Side chains at the interface of a minibinder and an acetylesterase

The binder covers a surface of the Lactiplantibacillus acetylesterase made up of the enzyme's N-terminal strand, the long loop that follows it, and parts of neighboring helices. The minibinder has 69 residues, and its fifth strand pairs with that target strand through backbone hydrogen bonds. Every structure and every verdict on binding here is computed rather than measured.

Target sequence: MNTTAYVILPESKVGNDVPIQPANHRLPVMWLLHGLFDDESMFLRYTSIERYASDTGIAVVMPRAERSFYTDMAAGGRYWHFITEELPQRMRFFYPLSLAPSENFVAGASMGGYGAYKWAFTHPDRFAAVAALSGVMDVTEFGQENPNLVPDWSLIFNQSDLHQTPADLTYLATHLPVNQLQVLQTVGTEDFLYQMNQAIRPVLNTAFANRYTYFEGPGNHDFKFWDHQLPTIMNRFKTILTNKEGTK

Starting binder sequence: MRKIRHDGKDYLVKETVRIEPDRESPDPDALARVTDVIAYNEAGEVVRKIRIQLNELRVHKIILINPAR

The two are predicted to dock like this:
């Protein structure tokens, strides 16, 4: 699969040169997932993510996932396999990105919040923390309540009800192995997904307890709100990095 | 070409720079520097390819290319 991504390297020099050689210094990395109707450029174009990456020293990878909901689509590309297996392997070949779970983070907005949680809950041993911004917390409910937003549902998913499957975030959160994953959730109070985000909170609080952090503020389902929340999220990731003793 | 070691294996890497129209610029005469990076295994087979469409400080726009097509 040929696909496009943006990479932010907070410590790299300007130019077309690729730091292909194994670096003496590997960067902590956040995998940042876009939402429905968006592409790999949207956080770069509509937020100050480059500045936030520079301020925290965390590299950012923003891949293109189309309308896949980060799945191996029923009638389309294998985006789950690409995002969770191929992309990290290829990026670590060409860029000095950390392999250590303690230095890896995943975040996303809307559909990307779903993707971020699905990735981290399926592989909690790969990340120190995950963040969802206005995430689609119940994908079945989202499709049923918003058929005009997902007219292509049957191309993406092979069934109409995904509850109690590996595509269901509540299912994943209630079937986790022992883990150290820290989980962040934020949503705007005027967001049409606000109630869906409230509904998952008891599940996440039970699953993660003091490793679960929820915060909200005035805002809608848009990049204005997400831009405001990104510094808080990335500063929390930086705090996690500095609070961990180096163990590899 | 540069020699690199990754996951216990050796590769040869070739970088090729091109000048192309900058599709991200509002200036229709703007040009961008594009770098193709190709990695070969010890048998001389292409095993990794990317294209870097970098035009920004600290930011790379890349295309992840499947060598097998």
């Amino acid at each position: 699969m040929n696909t496009t991504a943006y990479v932010i390297l907070p410590e790299s020099k300007v130019g077309n040169d690729v730091p292909i050689q194994p670096a003496n210094h590997r960067l902590p990395v956040m995998w940042l997932l876009h939402g429905l109707f968006d592409d790999e450029s949207m956080f770069l174009r509509y937020t100050s993510i480059e500045r936030y990456a520079s301020d925290t020293g965390i590299a950012v990878v923003m891949p293109r996932a189309e309308r896949s909901f980060y799945t191996d689509m029923a009638a389309g590309g294998r985006y789950w396999h690409f995002i969770t297996e191929e992309l990290p392997q290829r990026m670590r070949f060409f860029y000095p990105l950390s392999l250590a779970p303690s230095e890896n983070f995943v975040a996303g907005a809307s559909m990307g919040g779903y993707g971020a949680y699905k990735w981290a809950f399926t592989h909690p041993d790969r990340f120190a923390a995950v963040a969802a911004l206005s995430g689609v917390m119940d994908v079945t409910e989202f499709g049923q309540e918003n058929p005009n937003l997902v007219p292509d549902w049957s191309l993406i998913f092979n069934q109409s009800d995904l509850h109690q499957t590996p595509a269901d975030l509540t299912y994943l959160a209630t079937h986790l192995p022992v883990n150290q994953l820290q989980v962040l959730q934020t949503v705007g109070t005027e967001d049409f997904l606000y109630q869906m985000n409230q509904a998952i909170r008891p599940v996440l609080n039970t699953a993660f307890a003091n490793r679960y952090t929820y915060f909200e503020g005035p805002g809608n389902h848009d990049f204005k709100f997400w831009d405001h929340q990104l510094p808080t999220i990335m500063n929390r990731f930086k705090t996690i990095l500095t609070n961990k003793e180096g163990t590899k | 070409m540069r020699k690199i070691r990754h996951d216990g294996k050796d590769y040869l890497v070739k970088e090729t720079v091109r000048i192309e129209p900058d599709r991200e610029s509002p200036d229709p005469d703007a040009l961008a520097r594009v770098t193709d990076v190709i990695a070969y295994n010890e048998a001389g087979e292409v095993v990794r390819k990317i294209r870097i469409q970098l035009n920004e400080l600290r930011v790379h726009k890349i295309i992840l290319i499947n060598p097998a097509r």

Each design is compared with the parent sequence, meaning the best design so far. Mutations are always in the binder, and they carry forward only when the design improves on its parent.

Binder Arg58 hydrogen-bonds to target Leu9 and Ser54 and touches Pro10, while binder Leu64 pairs with target Thr3 and lies against Phe82 and Arg90. Is R58S with L64I deleterious to predicted binding?

Prediction: No, the pair is neutral, and the parent sequence stays. Both backbone pairings survive. Ser58 trades its other contacts for a hydrogen bond to target Glu50, and Ile64 adds target Met91. Preserved strand pairing may explain the tolerance.

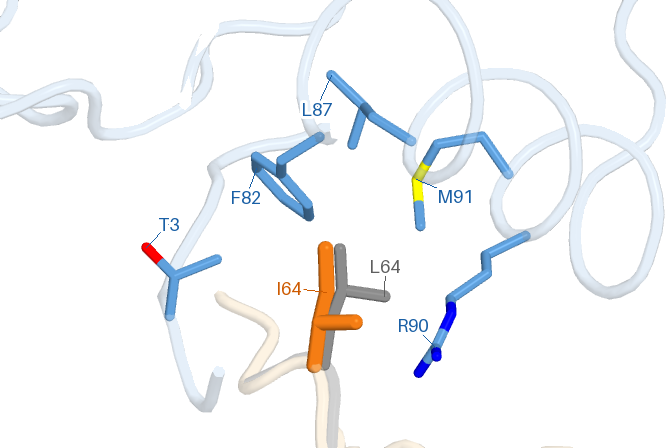
L64I, with the old side chain in gray, the new one in orange, and target Thr3, Phe82, Leu87, Arg90 and Met91 in blue. Each close-up shows one of several predicted models, with close polar atoms joined by dashes; the text goes by what most predictions agree on, which may be fewer bonds.

Binder Ile62 pairs with the backbone of target Ala5 and nestles among Ala5, Val7, Met91 and Tyr95. Would dropping I62L from the panel mean missing a better predicted binder?

Prediction: No, drop it; computed binding declines. The design has no reliable pose, so its contacts cannot explain why. Leucine matches isoleucine in size, which suggests that shape matters here.

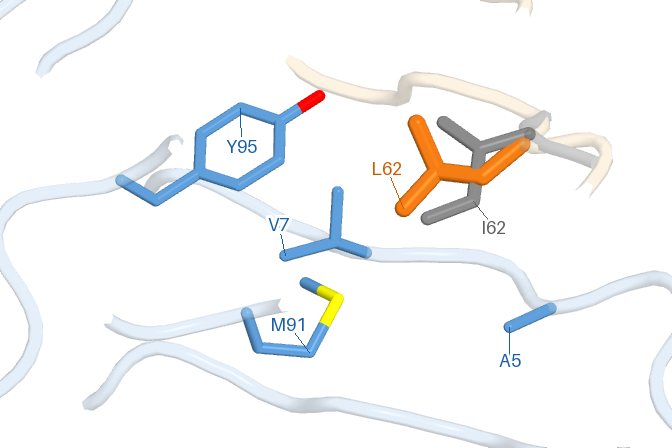
I62L beside target Ala5, Val7, Met91 and Tyr95.

Does I62P, at that same strand-pairing isoleucine, weaken or strengthen modelled binding?

Prediction: It weakens it greatly and is set aside. No dependable pose emerges. Proline lacks a backbone amide hydrogen and fits poorly in strands, so it probably disturbs the pairing as well as the side-chain fit.

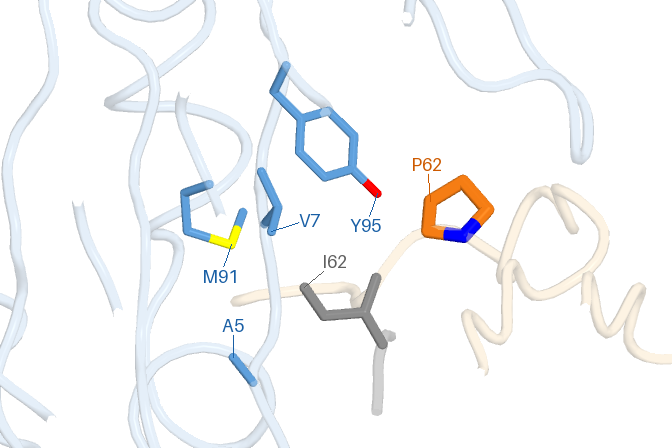
I62P laid onto the parent's pose, with target Ala5, Val7, Met91 and Tyr95.

Binder Ile50, in the fourth strand, rests on target Phe94. Is I50A deleterious to predicted binding?

Prediction: No, it is highly advantageous, and this design becomes the parent sequence. Ala50 still touches Phe94, though binder Arg48 no longer does. Binder Arg33 now reaches target Asn16 and Asp17, and binder Ile52 meets target Pro19. A methyl group may leave the aromatic ring more room and let the surrounding surfaces settle together.

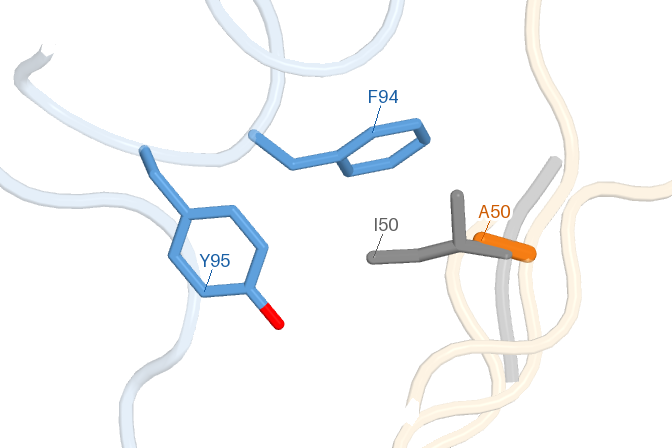
I50A next to target Phe94 and Tyr95.

Binder Arg2, in the first strand, touches target Ile20 and hydrogen-bonds to its backbone, while binder loop residue Glu56 has no regular partner. Would skipping R2K with E56R mean missing a better predicted binder?

Prediction: No, it should bind about the same, and neither mutation is kept. Arg56 touches target Leu44 and forms a salt bridge with Glu50, but Lys2 only grazes the target's long loop, where other contacts rearrange. Binder Glu15 comes near the like-charged target Asp17. Gains and losses may cancel.

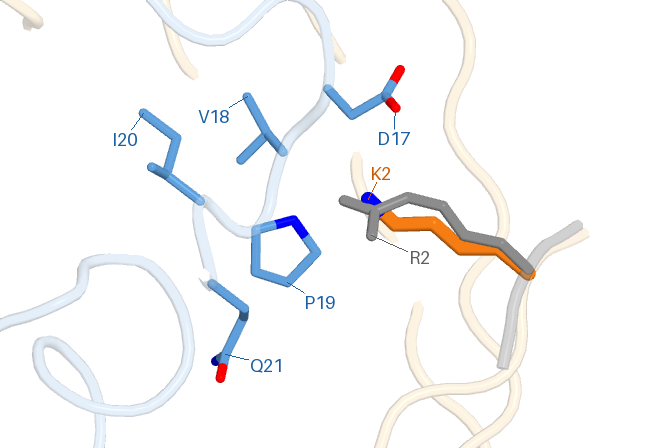
R2K along the target loop from Asp17 to Gln21.

Binder Ile52 touches target Pro19, and binder Leu64 now sits among target Thr3, Phe82, Arg90, Met91 and Phe94. Does I52W with L64Y weaken or strengthen computed binding?

Prediction: It weakens it sharply, so the parent sequence stands. The binder cannot be placed with confidence. Two large aromatic groups may crowd the interface, but neither can be blamed individually.

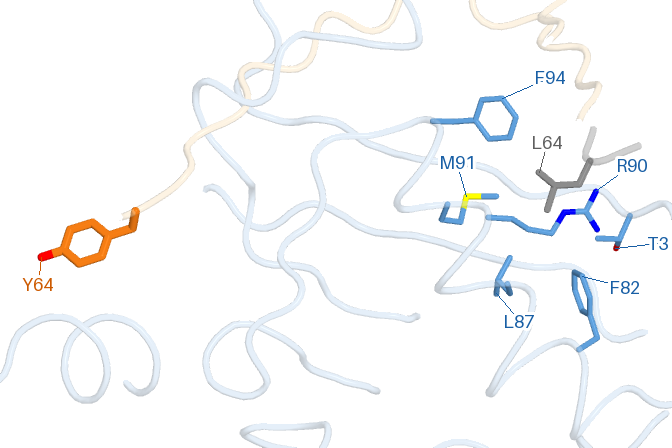
L64Y laid onto the parent's pose, among target Thr3, Phe82, Leu87, Arg90, Met91 and Phe94.

In the current parent, binder Ile62 contacts target Ala5, Met91, Phe94 and Tyr95. Is I62F deleterious to predicted binding?

Prediction: Yes, severely, and it is discarded. Phe62 keeps the backbone pairing and the other three partners but stops packing against Ala5. Binder Leu64 loses target Met91 and Phe94, binder Arg33 loses its bond to target Asn16, and binder Arg48 approaches the like-charged target Arg90. Together with leucine and proline, this points to a site that needs isoleucine's particular shape.

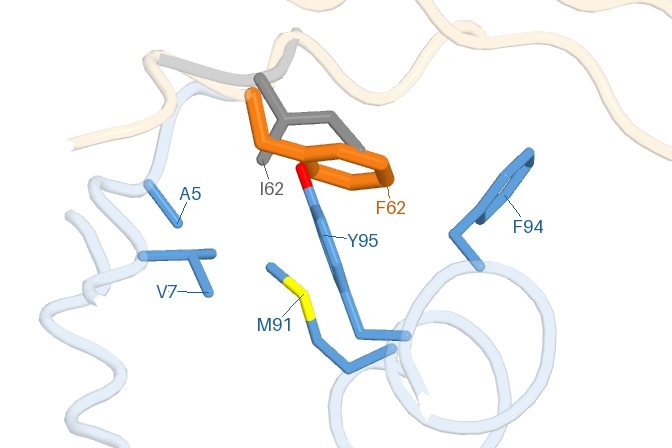
I62F amid target Ala5, Val7, Met91, Phe94 and Tyr95.

Binder His6, in the first strand, lies against target Arg92 and Phe93, and binder Ala50 against target Phe94. Would leaving out H6Y with A50G mean missing a better predicted binder?

Prediction: No, leave it out; expected binding falls. Tyr6 keeps both partners, while Gly50 hardly reaches Phe94, and two hydrogen bonds to the target's long loop disappear. Glycine may be too small or flexible where isoleucine was too bulky, although the tyrosine could also contribute.

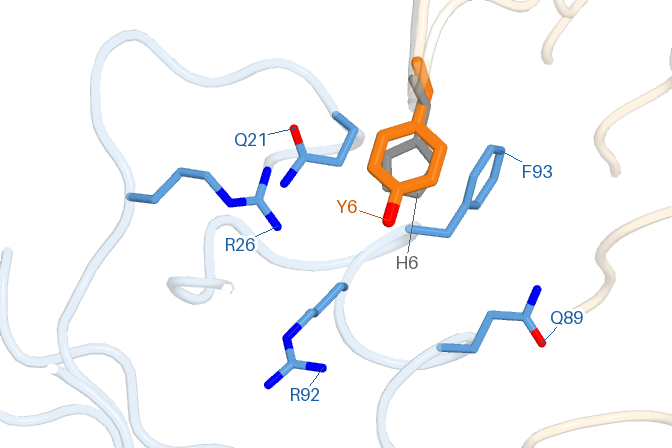
H6Y near target Gln21, Arg26, Gln89, Arg92 and Phe93.

Binder Arg48, in the fourth strand, leans on target Phe93. Does R48Q weaken or strengthen modelled binding?

Prediction: It strengthens it, and R48Q joins the parent sequence. Gln48 touches target Phe93 and Phe94 and hydrogen-bonds to target Arg90, which also gains a bond to the backbone of binder Lys49. A neutral amide is probably a better neighbor for Arg90 than a second positive charge.

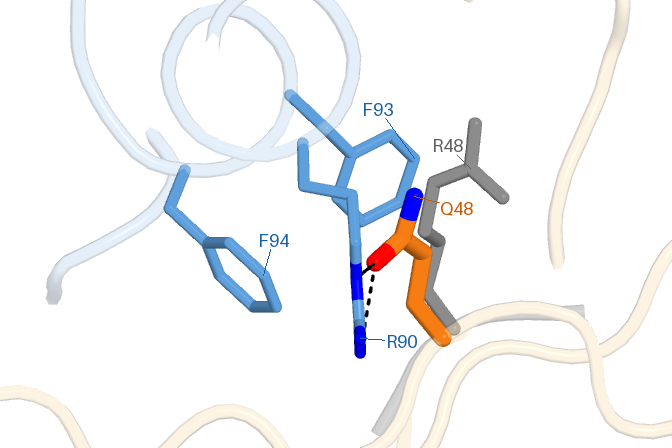
R48Q with target Arg90, Phe93 and Phe94.

Binder Thr35, in the third strand, makes no lasting contact with the target. Is T35I deleterious to predicted binding?

Prediction: No, it is neutral and is not carried forward. Ile35 reaches target Pro19, but a small nonpolar contact on this loop appears to add little.

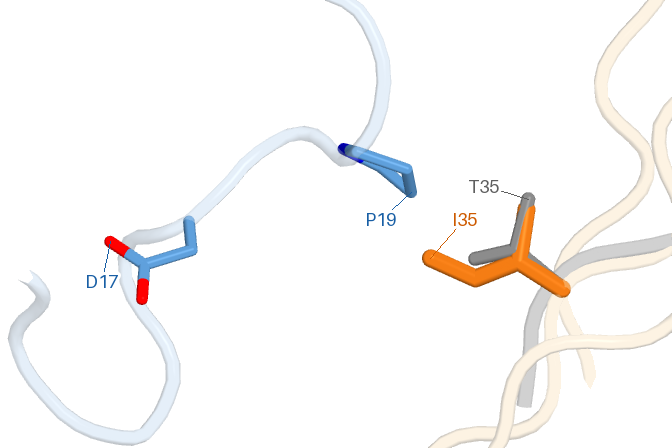
T35I beside target Asp17 and Pro19.

Binder Leu57, in the loop before the fifth strand, only brushes target Ser12. Would dropping L57R mean missing a better predicted binder?

Prediction: Yes, keep it; it is expected to bind better and enters the parent sequence. Arg57 forms a salt bridge with target Glu50. Binder His60 gains packing against target Val7, while binder Arg58 loses its pairing with target Leu9 and its packing against Pro10. The charge pair is a plausible cause, though a bridge from position 56 brought no net gain alongside R2K, so context may matter.

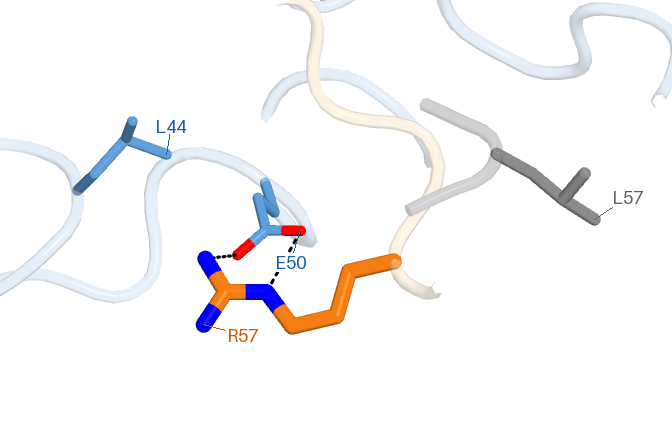
L57R with target Leu44 and Glu50, the old binder laid onto the new pose.

Binder Asn66, in the C-terminal tail, touches target Met1 and hydrogen-bonds to both Met1 and Asn2. Does N66D weaken or strengthen computed binding?

Prediction: Neither; it holds steady, as does the parent sequence. Asp66 retains only its backbone's bond to Asn2, suggesting that the Met1 contacts are worth little.

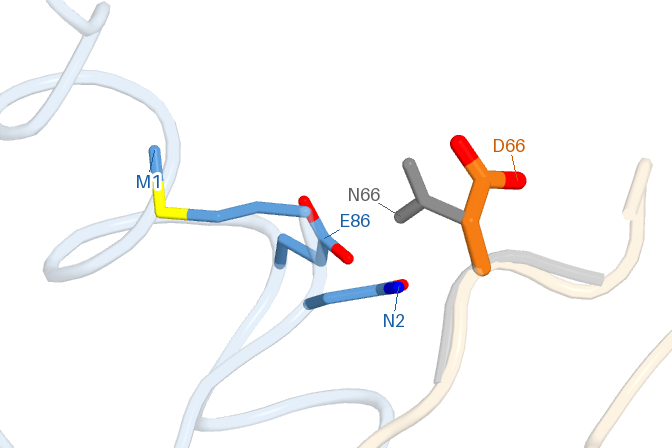
N66D near target Met1, Asn2 and Glu86.

Binder Gln48 bonds to target Arg90 and touches Phe93 and Phe94, while binder Asn66 meets the target's first two residues. Is Q48E with N66D deleterious to predicted binding?

Prediction: No, the combination is neutral and is not adopted. Glu48 keeps both aromatic contacts and forms a salt bridge with Arg90, while Asp66 only skims the target. Since N66D alone is neutral, glutamate seems about as suitable as glutamine, perhaps because the cost of taking water away from the charges offsets the bridge.

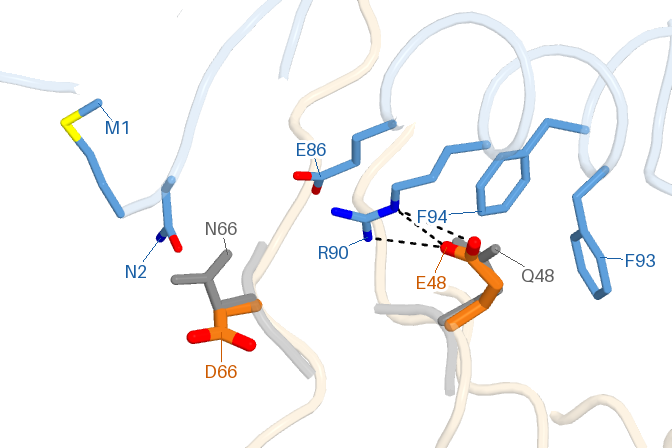
Q48E and N66D with target Met1, Asn2, Glu86, Arg90, Phe93 and Phe94.

Binder Gln53, in the fourth strand, has no consistent target contact. Binder Arg58 now bonds to the backbone of target Ser12 and lies against Lys13 and Val14. Would passing over Q53F with R58G mean missing a better predicted binder?

Prediction: Yes; modelled binding improves, and both mutations enter the parent sequence. Phe53 has no stable target partner either, and Gly58 just grazes Ser12 and Val14, so the contacts do not explain the gain. An effect on the binder's own conformation is possible, but neither mutation can take the credit alone.

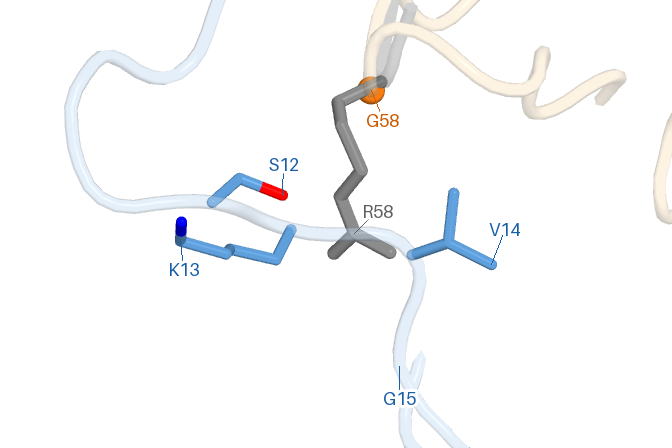
R58G beside target Ser12, Lys13, Val14 and Gly15.

Binder Arg33, in the third strand, hydrogen-bonds to the backbone of target Asn16. Does R33K weaken or strengthen predicted binding?

Prediction: Neither, so arginine stays. Lys33 loses the bond and makes only glancing contact with target Asp17, which suggests that this bond is dispensable.

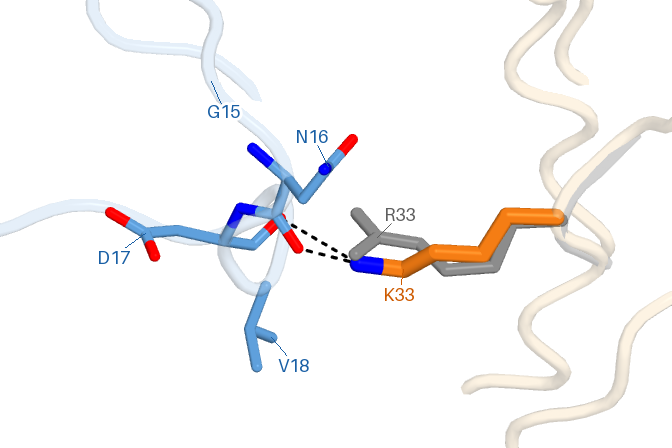
R33K by target Gly15, Asn16, Asp17 and Val18.

Binder Asn66 still engages target Met1 and Asn2. Is N66H deleterious to computed binding?

Prediction: No, it is neutral, and the parent sequence is unchanged. Like aspartate alone, His66 keeps the backbone bond to Asn2 and gives up Met1, again implying that this side chain matters little.

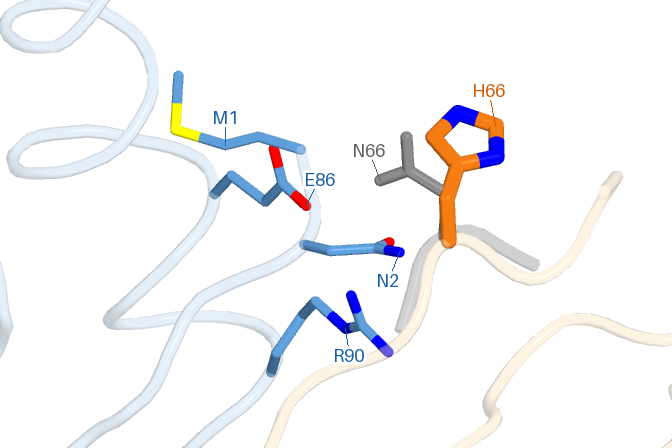
N66H near target Met1, Asn2, Glu86 and Arg90.

Binder Asp7, in the loop after the first strand, scarcely reaches target Leu99. Would omitting D7E mean missing a better predicted binder?

Prediction: No, it is expected to bind about the same and is left out. The longer Glu7 only brushes target Arg92 and Leu99, probably too lightly to matter.

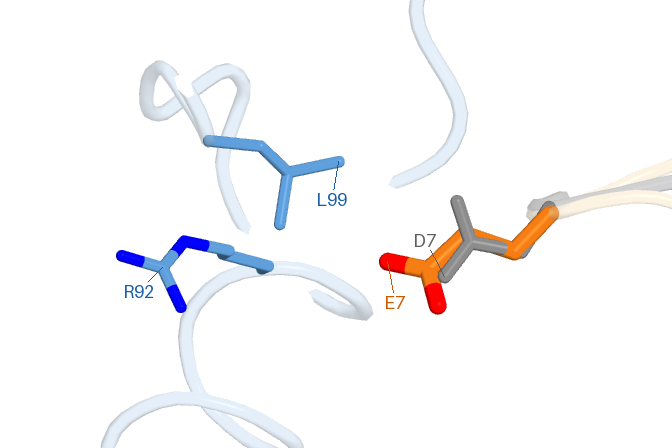
D7E with target Arg92 and Leu99.

Binder Gln48 contacts target Arg90, Phe93 and Phe94, and binder Leu64 fits among target Thr3, Phe82, Arg90, Met91 and Phe94. Does Q48R with L64F weaken or strengthen modelled binding?

Prediction: It weakens it, and neither mutation is kept. Arg48 touches only Phe93, and the backbones of binder Lys49 and Ile65 lose their bonds to Arg90. Phe64 stays paired with the target strand but exchanges packing against Thr3 and Phe82 for target Leu87. Undoing the favorable R48Q could account for the decline, so the effect of phenylalanine remains uncertain.

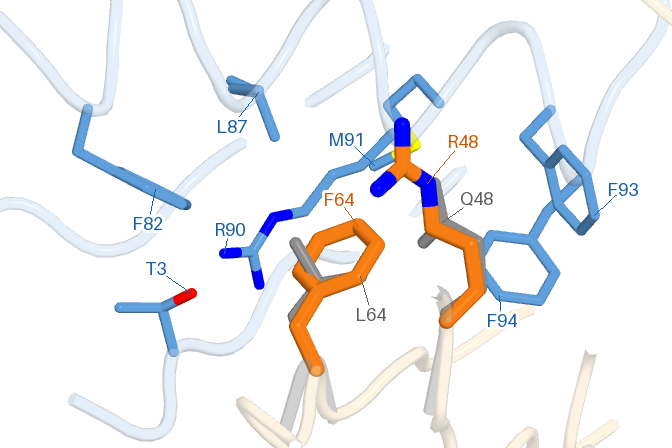
L64F and Q48R among target Thr3, Phe82, Leu87, Arg90, Met91, Phe93 and Phe94.

The best design overall carries R48Q, I50A, Q53F, L57R and R58G. It is predicted to bind far better than the starting sequence, and its interface is modelled with confidence.

Final binder sequence: MRKIRHDGKDYLVKETVRIEPDRESPDPDALARVTDVIAYNEAGEVVQKARIFLNERGVHKIILINPAR

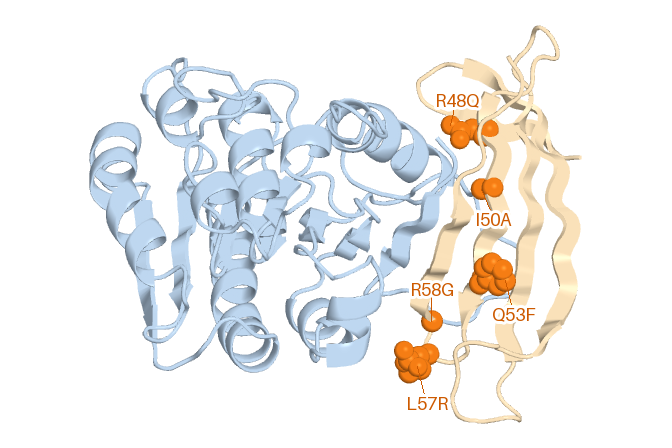
The whole final complex, with the target in pale blue, the binder in pale orange, and side chains that differ from the start as orange spheres.

Against this target, the predictions favor a binder strand whose His60, Ile62 and Leu64 pair with target Val7, Ala5 and Thr3, and whose side chains meet the hydrophobic patch around target Met91, Phe94 and Tyr95. Binder position 62 favors isoleucine over leucine, and much more so over proline or phenylalanine. Position 64 appears to accept leucine or isoleucine. Designs with an aromatic residue there fare worse, although each also carries a second mutation.

Over target Phe93 and Phe94, which binder Ile4, His6, Tyr11, Val37 and Ala39 help to cover, the predictions favor a small alanine at binder position 50, with isoleucine much poorer and glycine doubtful. Binder position 48 does best with glutamine or glutamate facing target Arg90, and arginine is to be avoided there. Arginine instead suits binder position 57, opposite target Glu50. Binder Phe53 and Gly58 are favored as a pair for reasons that remain unclear, while the mutations tried at binder positions 7, 33, 35 and 66 make little predicted difference.